User: Which surface does this nanobody cover on its target, the bacillithiol system redox-active protein YtxJ from Bacteroidota?

Target sequence: MNWRSLNSEGDLNDIIEDSHQHPQAILKHSTRCGISAMVKKRLELQWEAKNPKISIYILDLLANRELSNTIAQKFDIQHESPQLILLQNGVSTYHASHIGISSSAVAKHIQS

Starting nanobody: QVQLVESGGGLVQAGGSLRLSCAASRSVSSILLMGWYRQAPGKQRELVADIALDGDTAYADSVKGRFTIARDNAKNTAYLQMNSLKPEDTAVYYCNAVIERRGLRQLWGQGTQVTVSS

Predicted complex (target, then binder):
């Protein structure tokens, strides 16, 4: 599994646009948090098998504080760390935080 | 303080089986995730398998179909059934848990050696 980085509002705009063609996921991740590292690893093992058609991006919270705030405001989702946000057709259709993050849960929220 | 008590492990020939157990030292209803990591000499620790409170599991690709993780929530215990063992599975296996106790906390067991001879 190859993580794609989300580092700018331009990246975010591209992700939102792409969500009209297939689902997009954003993982807010802290490199200083053991739980965030565990969740990231868990996703790495499950993602391709459960969500092969969903593009997933990682946002480094330590480096992208303002972008993280922009995402929270834009989609009206209270910030948490770690947090996964699922985008479909330009809007957030699902989010989960901490140990609630799983590839299986994301798969259940894909609109057919 | 909650500790993880590990058992199982040892020496086995290739193709054999072992079962690891990991139990919390006291009853805690907030064990959100339990699993095993492993570390071979000169390598980084890697996730082998875990199981969430709701039964969702994750497996490393190298063990899928051979290892099975299960948990007994009443006993706060996880089990790793390791079948069709290969020499490449040789490592120290560490139990890991995430608990809710004044926030989320990660716990580690002492480690158990698994050695698979050819």
């Amino acid at each position: 599994m190859n993580w794609r980085s989300l580092n700018s509002e331009g990246d975010l705009n591209d992700i939102i646009e792409d969500s009209h063609q297939h689902p997009q996921a954003i993982l807010k991740h802290s490199t200083r948090c053991g739980i965030s590292a565990m969740v990231k690893k868990r996703l790495e093992l499950q993602w391709e098998a459960k969500n092969p058609k969903i593009s997933i991006y990682i946002l480094d919270l330590l480096a992208n504080r303002e972008l993280s705030n922009t995402i929270a405001q834009k989609f009206d989702i209270q910030h948490e760390s770690p947090q996964l946000i699922l985008l479909q057709n330009g809007v957030s259709t699902y989010h989960a935080s901490h140990i609630g993050i799983s590839s299986s849960a994301v798969a259940k929220h894909i609109q057919s | 303080q909650v500790q993880l008590v590990e058992s199982g492990g040892g020496l086995v020939q290739a193709g054999g089986s072992l079962r690891l157990s990991c139990a919390a030292s006291r009853s805690v209803s907030s064990i959100l995730l339990m699993g095993w990591y492993r570390q071979a000499p000169g390598k980084q620790r890697e996730l082998v398998a875990d199981i969430a409170l709701d039964g969702d599991t994750a497996y490393a690709d190298s063990v899928k179909g051979r290892f099975t993780i299960a948990r007994d929530n009443a006993k706060n215990t996880a089990y790793l059934q390791m079948n069709s063992l290969k020499p490449e599975d040789t490592a120290v296996y560490y139990c890991n848990a995430v608990i809710e106790r004044r926030g989320l906390r990660q716990l580690w067991g002492q480690g158990t050696q698994v050695t698979v001879s050819s």

Expert: It covers a helical face bearing the target's I35, M38, K41, R42, L45 and Q46, plus a neighbouring loop with H98 and I99. Numbering runs sequentially along each chain, without an antibody scheme. All structures and effects here are computed, with no lab measurement behind them.

User: What does L33G do, in the binder's CDR1?

Expert: Predicted binding is much weaker. Leucine lies against target M38, R42 and I99, whereas the glycine mutant has no reliable placement. Removing the side chain probably leaves a hole between helix and loop.

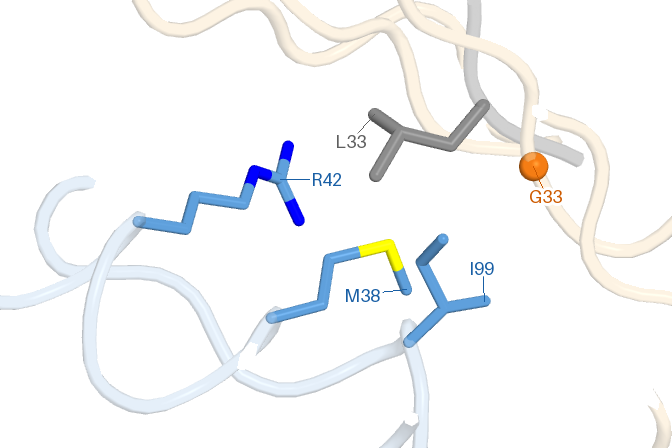
L33G beside target M38, R42 and I99, with the old side chain gray, the new one orange and target residues blue. Here and below, any dashes link polar atoms that lie close in one sampled model; some don't hold up in repeat predictions, and the text doesn't count them.

User: And E100S, in CDR3?

Expert: It is predicted to be neutral. Neither glutamate nor serine keeps in contact with the target, and the starting design remains the current lead.

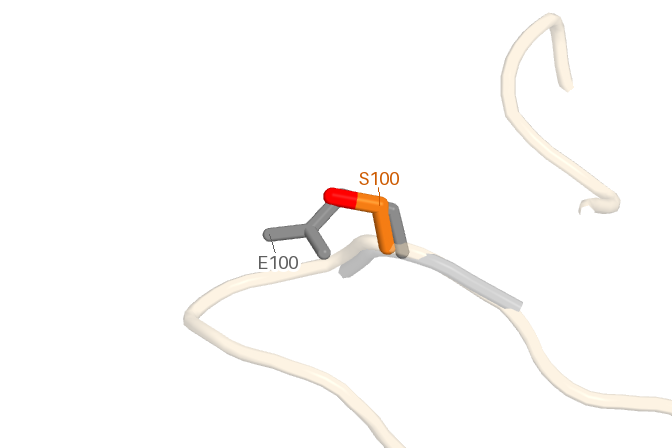
E100S, with no target residue close enough to draw.

User: What about L33V/R105V?

Expert: The modelled interaction gets weaker, and the complex becomes uncertain. Valine may be too short to span target M38, R42 and I99 as leucine does. Binder R105, in CDR3, has no lasting contact to lose, but the two effects aren't separated.

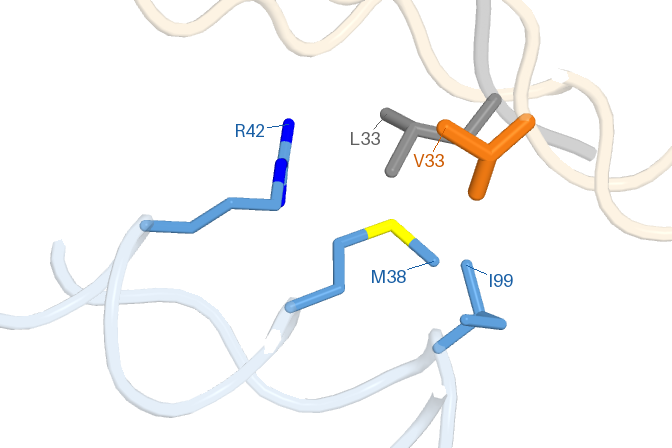
L33V with target M38, R42 and I99.

User: How does R105I fare?

Expert: Predicted binding is about the same, and neither side chain engages the target. That tolerance points toward L33V as the trouble in the previous mutant, without proving it.

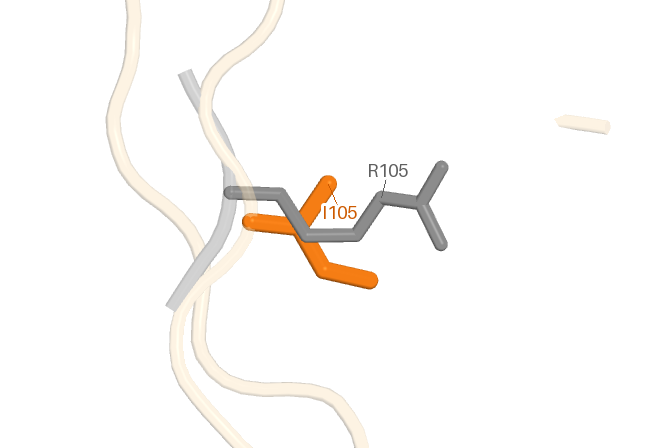
R105I, with no target residue within drawing range.

User: What happens with L104Y, in CDR3?

Expert: It is predicted to stabilize the complex, and this mutant becomes the current lead. Tyrosine rests on target I35 and H98, just as leucine does. The partners alone don't explain the gain, though a broad ring may cover them better.

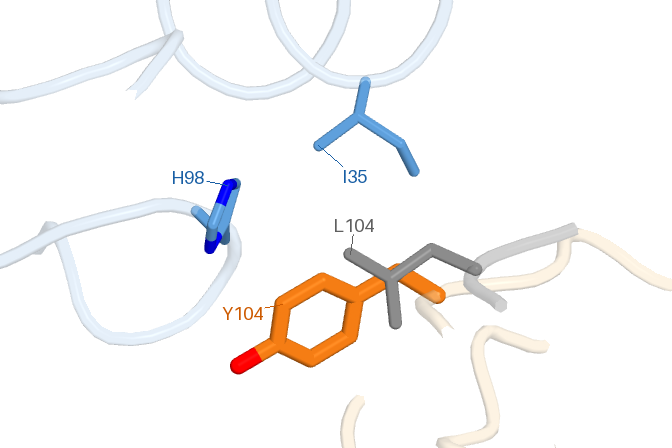
L104Y against target I35 and H98.

User: And L32S, in CDR1?

Expert: The modelled interaction hardly changes, so the current lead stays. Serine still touches target I99, and binder Y104 now reaches that residue too. A large hydrophobic side chain seems unnecessary here.

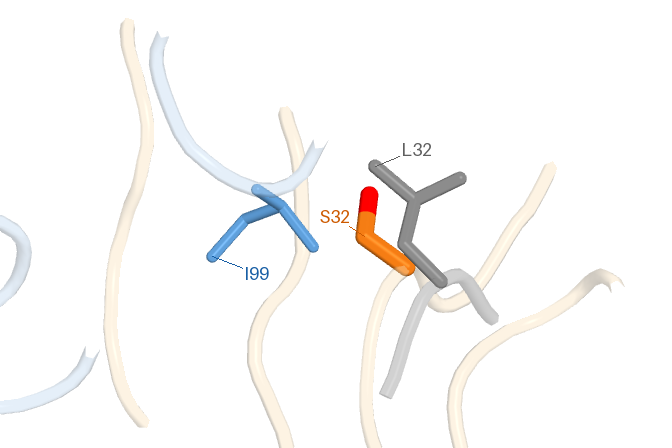
L32S next to target I99.

User: What does D50S/D56E do, in CDR2?

Expert: It is predicted to be strongly deleterious. Both aspartates form salt bridges with target R42, and both bridges vanish, leaving hydrogen bonds to it from the serine and through the backbone at binder E56. Glutamate also trades a hydrogen bond to target Q46 for one to S102, keeping S104. Lost charge pairing is the likely cost, though neither mutation is isolated.

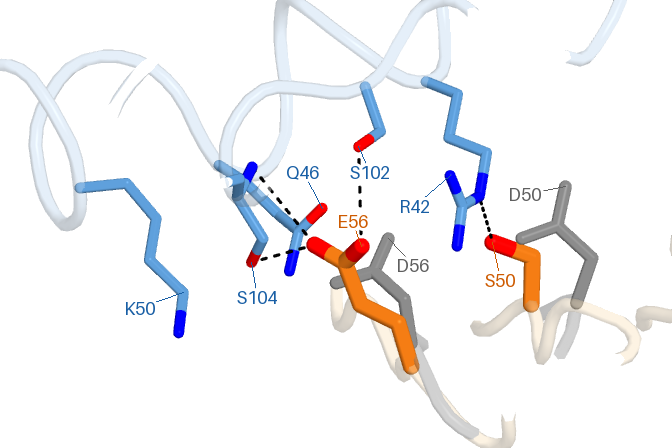
D50S/D56E with target R42, Q46, K50, S102 and S104.

User: How about L32F/D56N?

Expert: Predicted binding is weaker. Phenylalanine keeps leucine's contact with target I99. Asparagine hydrogen-bonds to target R42 and S104, but lacks the salt bridge and the bond to Q46. The missing charge is a plausible cause, although the phenylalanine could contribute.

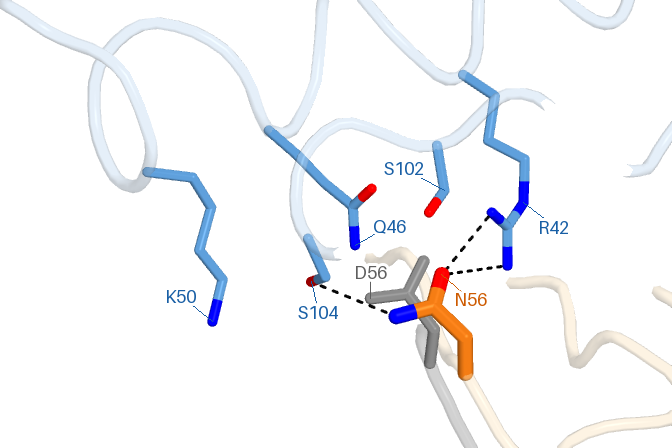
D56N with target R42, Q46, K50, S102 and S104.

User: And A52G, in CDR2?

Expert: The modelled interaction gets weaker. Alanine and glycine both only graze target R42, so the contacts offer no explanation. Glycine might make the loop too flexible.

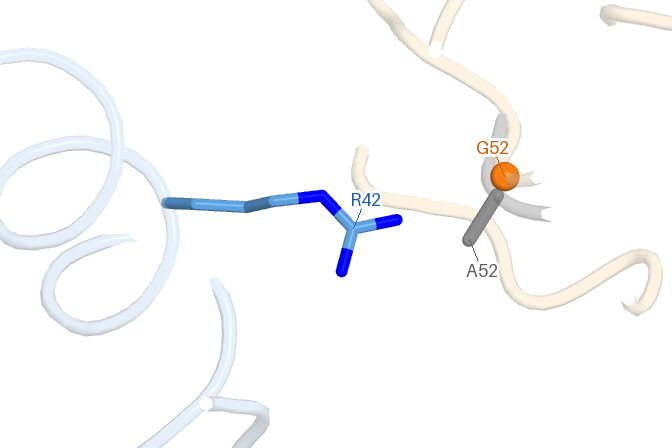
A52G near target R42.

User: What comes of D56L/Y104F?

Expert: The pair is predicted to destabilize the complex greatly, leaving no dependable binding geometry. Leucine cannot reproduce aspartate's salt bridge to target R42 or its hydrogen bonds to Q46 and S104. Phenylalanine removes the hydroxyl from the ring lying on target I35 and H98, and its share of the loss is unknown.

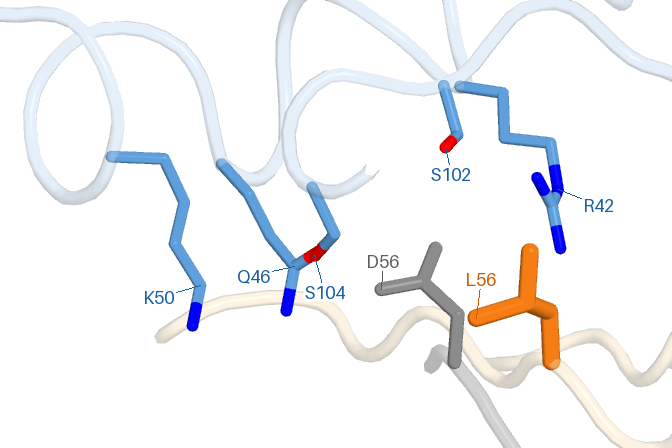
D56L with target R42, Q46, K50, S102 and S104.

User: What does L33G do now that the current lead carries Y104?

Expert: Predicted binding is again far weaker, with no settled arrangement of the chains. The tyrosine apparently cannot make up for losing leucine's packing on target M38, R42 and I99.

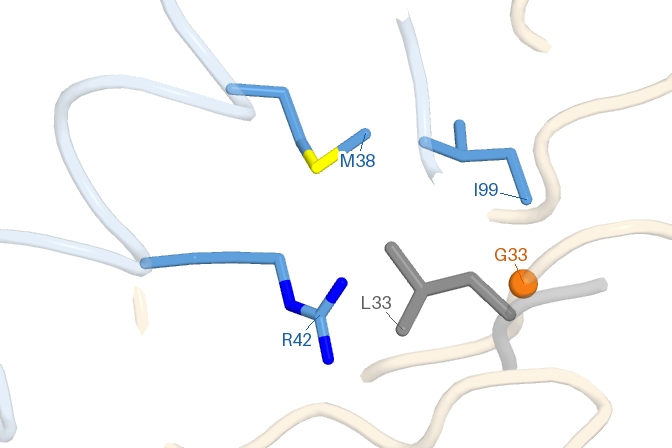
L33G beside target M38, R42 and I99.

User: And D50K/V98N?

Expert: This mutant is predicted to be highly deleterious and cannot be placed with confidence. Lysine puts a positive charge where aspartate pairs with target R42. In CDR3, polar asparagine replaces a valine nestled among target I35, M38 and I99. Either mismatch could be responsible.

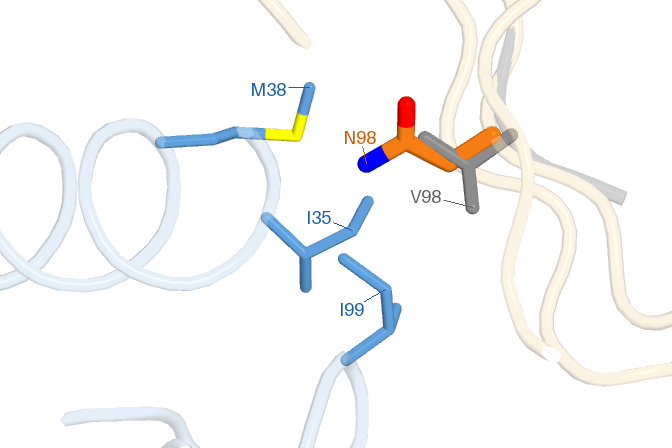
V98N laid onto the earlier design's pose, with target I35, M38 and I99.

User: What about A58V, in CDR2?

Expert: The modelled interaction gets stronger, making this mutant the current lead. In the preceding lead, alanine touches only target Q46, while valine also reaches R42 and L45. The wider packing seems to outweigh the loss of binder D56's hydrogen bond to target Q46.

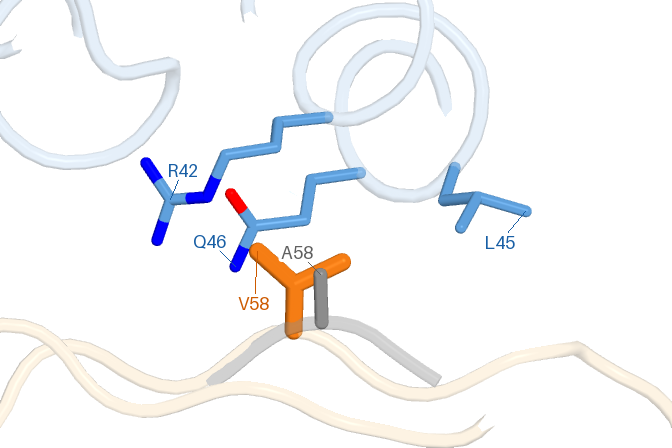
A58V against target R42, L45 and Q46.

User: How does D56S fare?

Expert: Predicted binding is much weaker. Aspartate has a salt bridge to target R42 and a hydrogen bond to S104, while serine merely brushes R42. This single mutation shows the position matters in itself. Together with the glutamate, asparagine and leucine mutants, it suggests a need for both negative charge and aspartate's length.

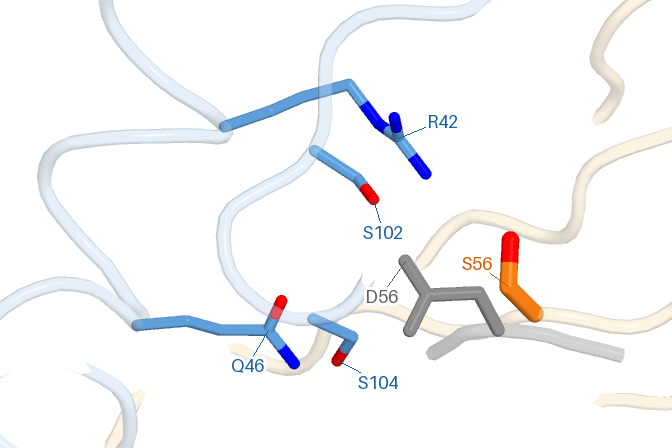
D56S with target R42, Q46, S102 and S104.

User: And A52K/E100Y?

Expert: The pair is predicted to be beneficial, and both mutations join the current lead. Where alanine grazes target R42, lysine lies along it and hydrogen-bonds to the backbone of target I99, despite bringing like charges together. Tyrosine, like glutamate, makes no persistent contact. Binder Q106 gains packing on target I35, and binder D56 loses its bond to target S104. The contacts point to the lysine, but it isn't tested alone.

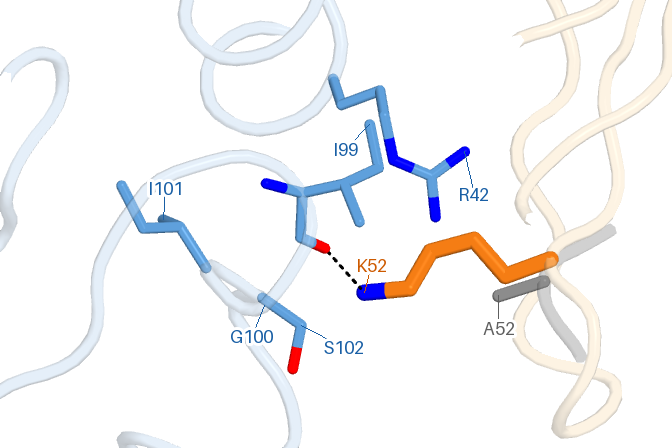
A52K with target R42, I99, G100, I101 and S102.

User: What happens with K52Y/V58I?

Expert: It is predicted to destabilize the complex severely, and no convincing pose emerges. Tyrosine replaces the flexible lysine that reaches past target R42 to the I99 backbone. Isoleucine adds bulk where valine already meets target R42, L45 and Q46. Crowding at either position is possible.

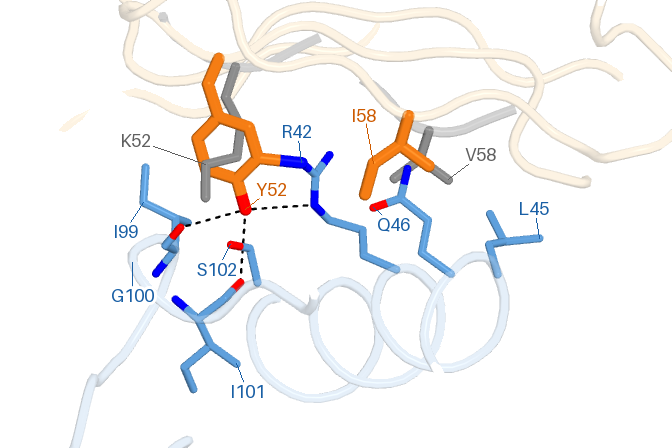
K52Y/V58I with target R42, L45, Q46, I99, G100, I101 and S102.

User: And L33Y?

Expert: The modelled interaction gets far weaker. In the current lead, leucine contacts target M38 and R42. Tyrosine keeps both and adds I99, while binder Q106 loses target I35. These contacts don't account for so large a drop. Since glycine and the valine-containing mutant also fare worse, the site may need leucine's particular size and shape.

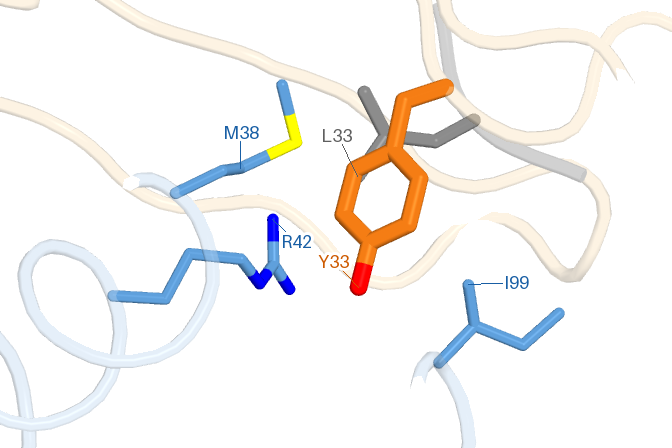
L33Y with target M38, R42 and I99.

User: Which design comes out best overall?

Expert: The one carrying A52K/A58V/E100Y/L104Y. Its predicted binding is much stronger than the starting design's, with moderate confidence in the modelled interface.

Final nanobody: QVQLVESGGGLVQAGGSLRLSCAASRSVSSILLMGWYRQAPGKQRELVADIKLDGDTVYADSVKGRFTIARDNAKNTAYLQMNSLKPEDTAVYYCNAVIYRRGYRQLWGQGTQVTVSS

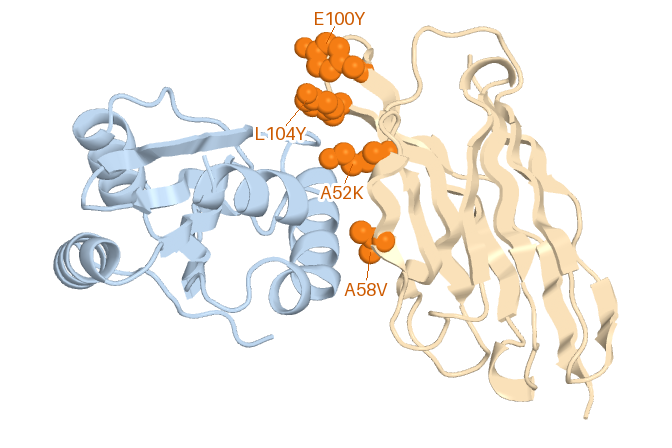
The whole final complex, with the target pale blue, the binder pale orange and side chains that differ from the start as orange spheres.

User: What does this target want from a binder?

Expert: The predictions favor surrounding target R42 with complementary charge and close packing. Binder D50 and D56 supply the salt bridges, with the clearer evidence for D56, while L33 and V58 supply the packing. Lysine at binder position 52 can reach the target loop's backbone, though its benefit is seen only alongside Y100.

On the neighbouring nonpolar patch, they favor binder Y104 over target I35 and H98, with binder V98 and Q106 lying against target I35 and M38. Binder positions 32, 100 and 105 each tolerate a very different side chain.

In the binder, they argue against shrinking or enlarging L33, replacing D56, or putting glycine at 52. D50S, D50K, V98N, K52Y and V58I also warrant caution, although each appears only in a double mutant.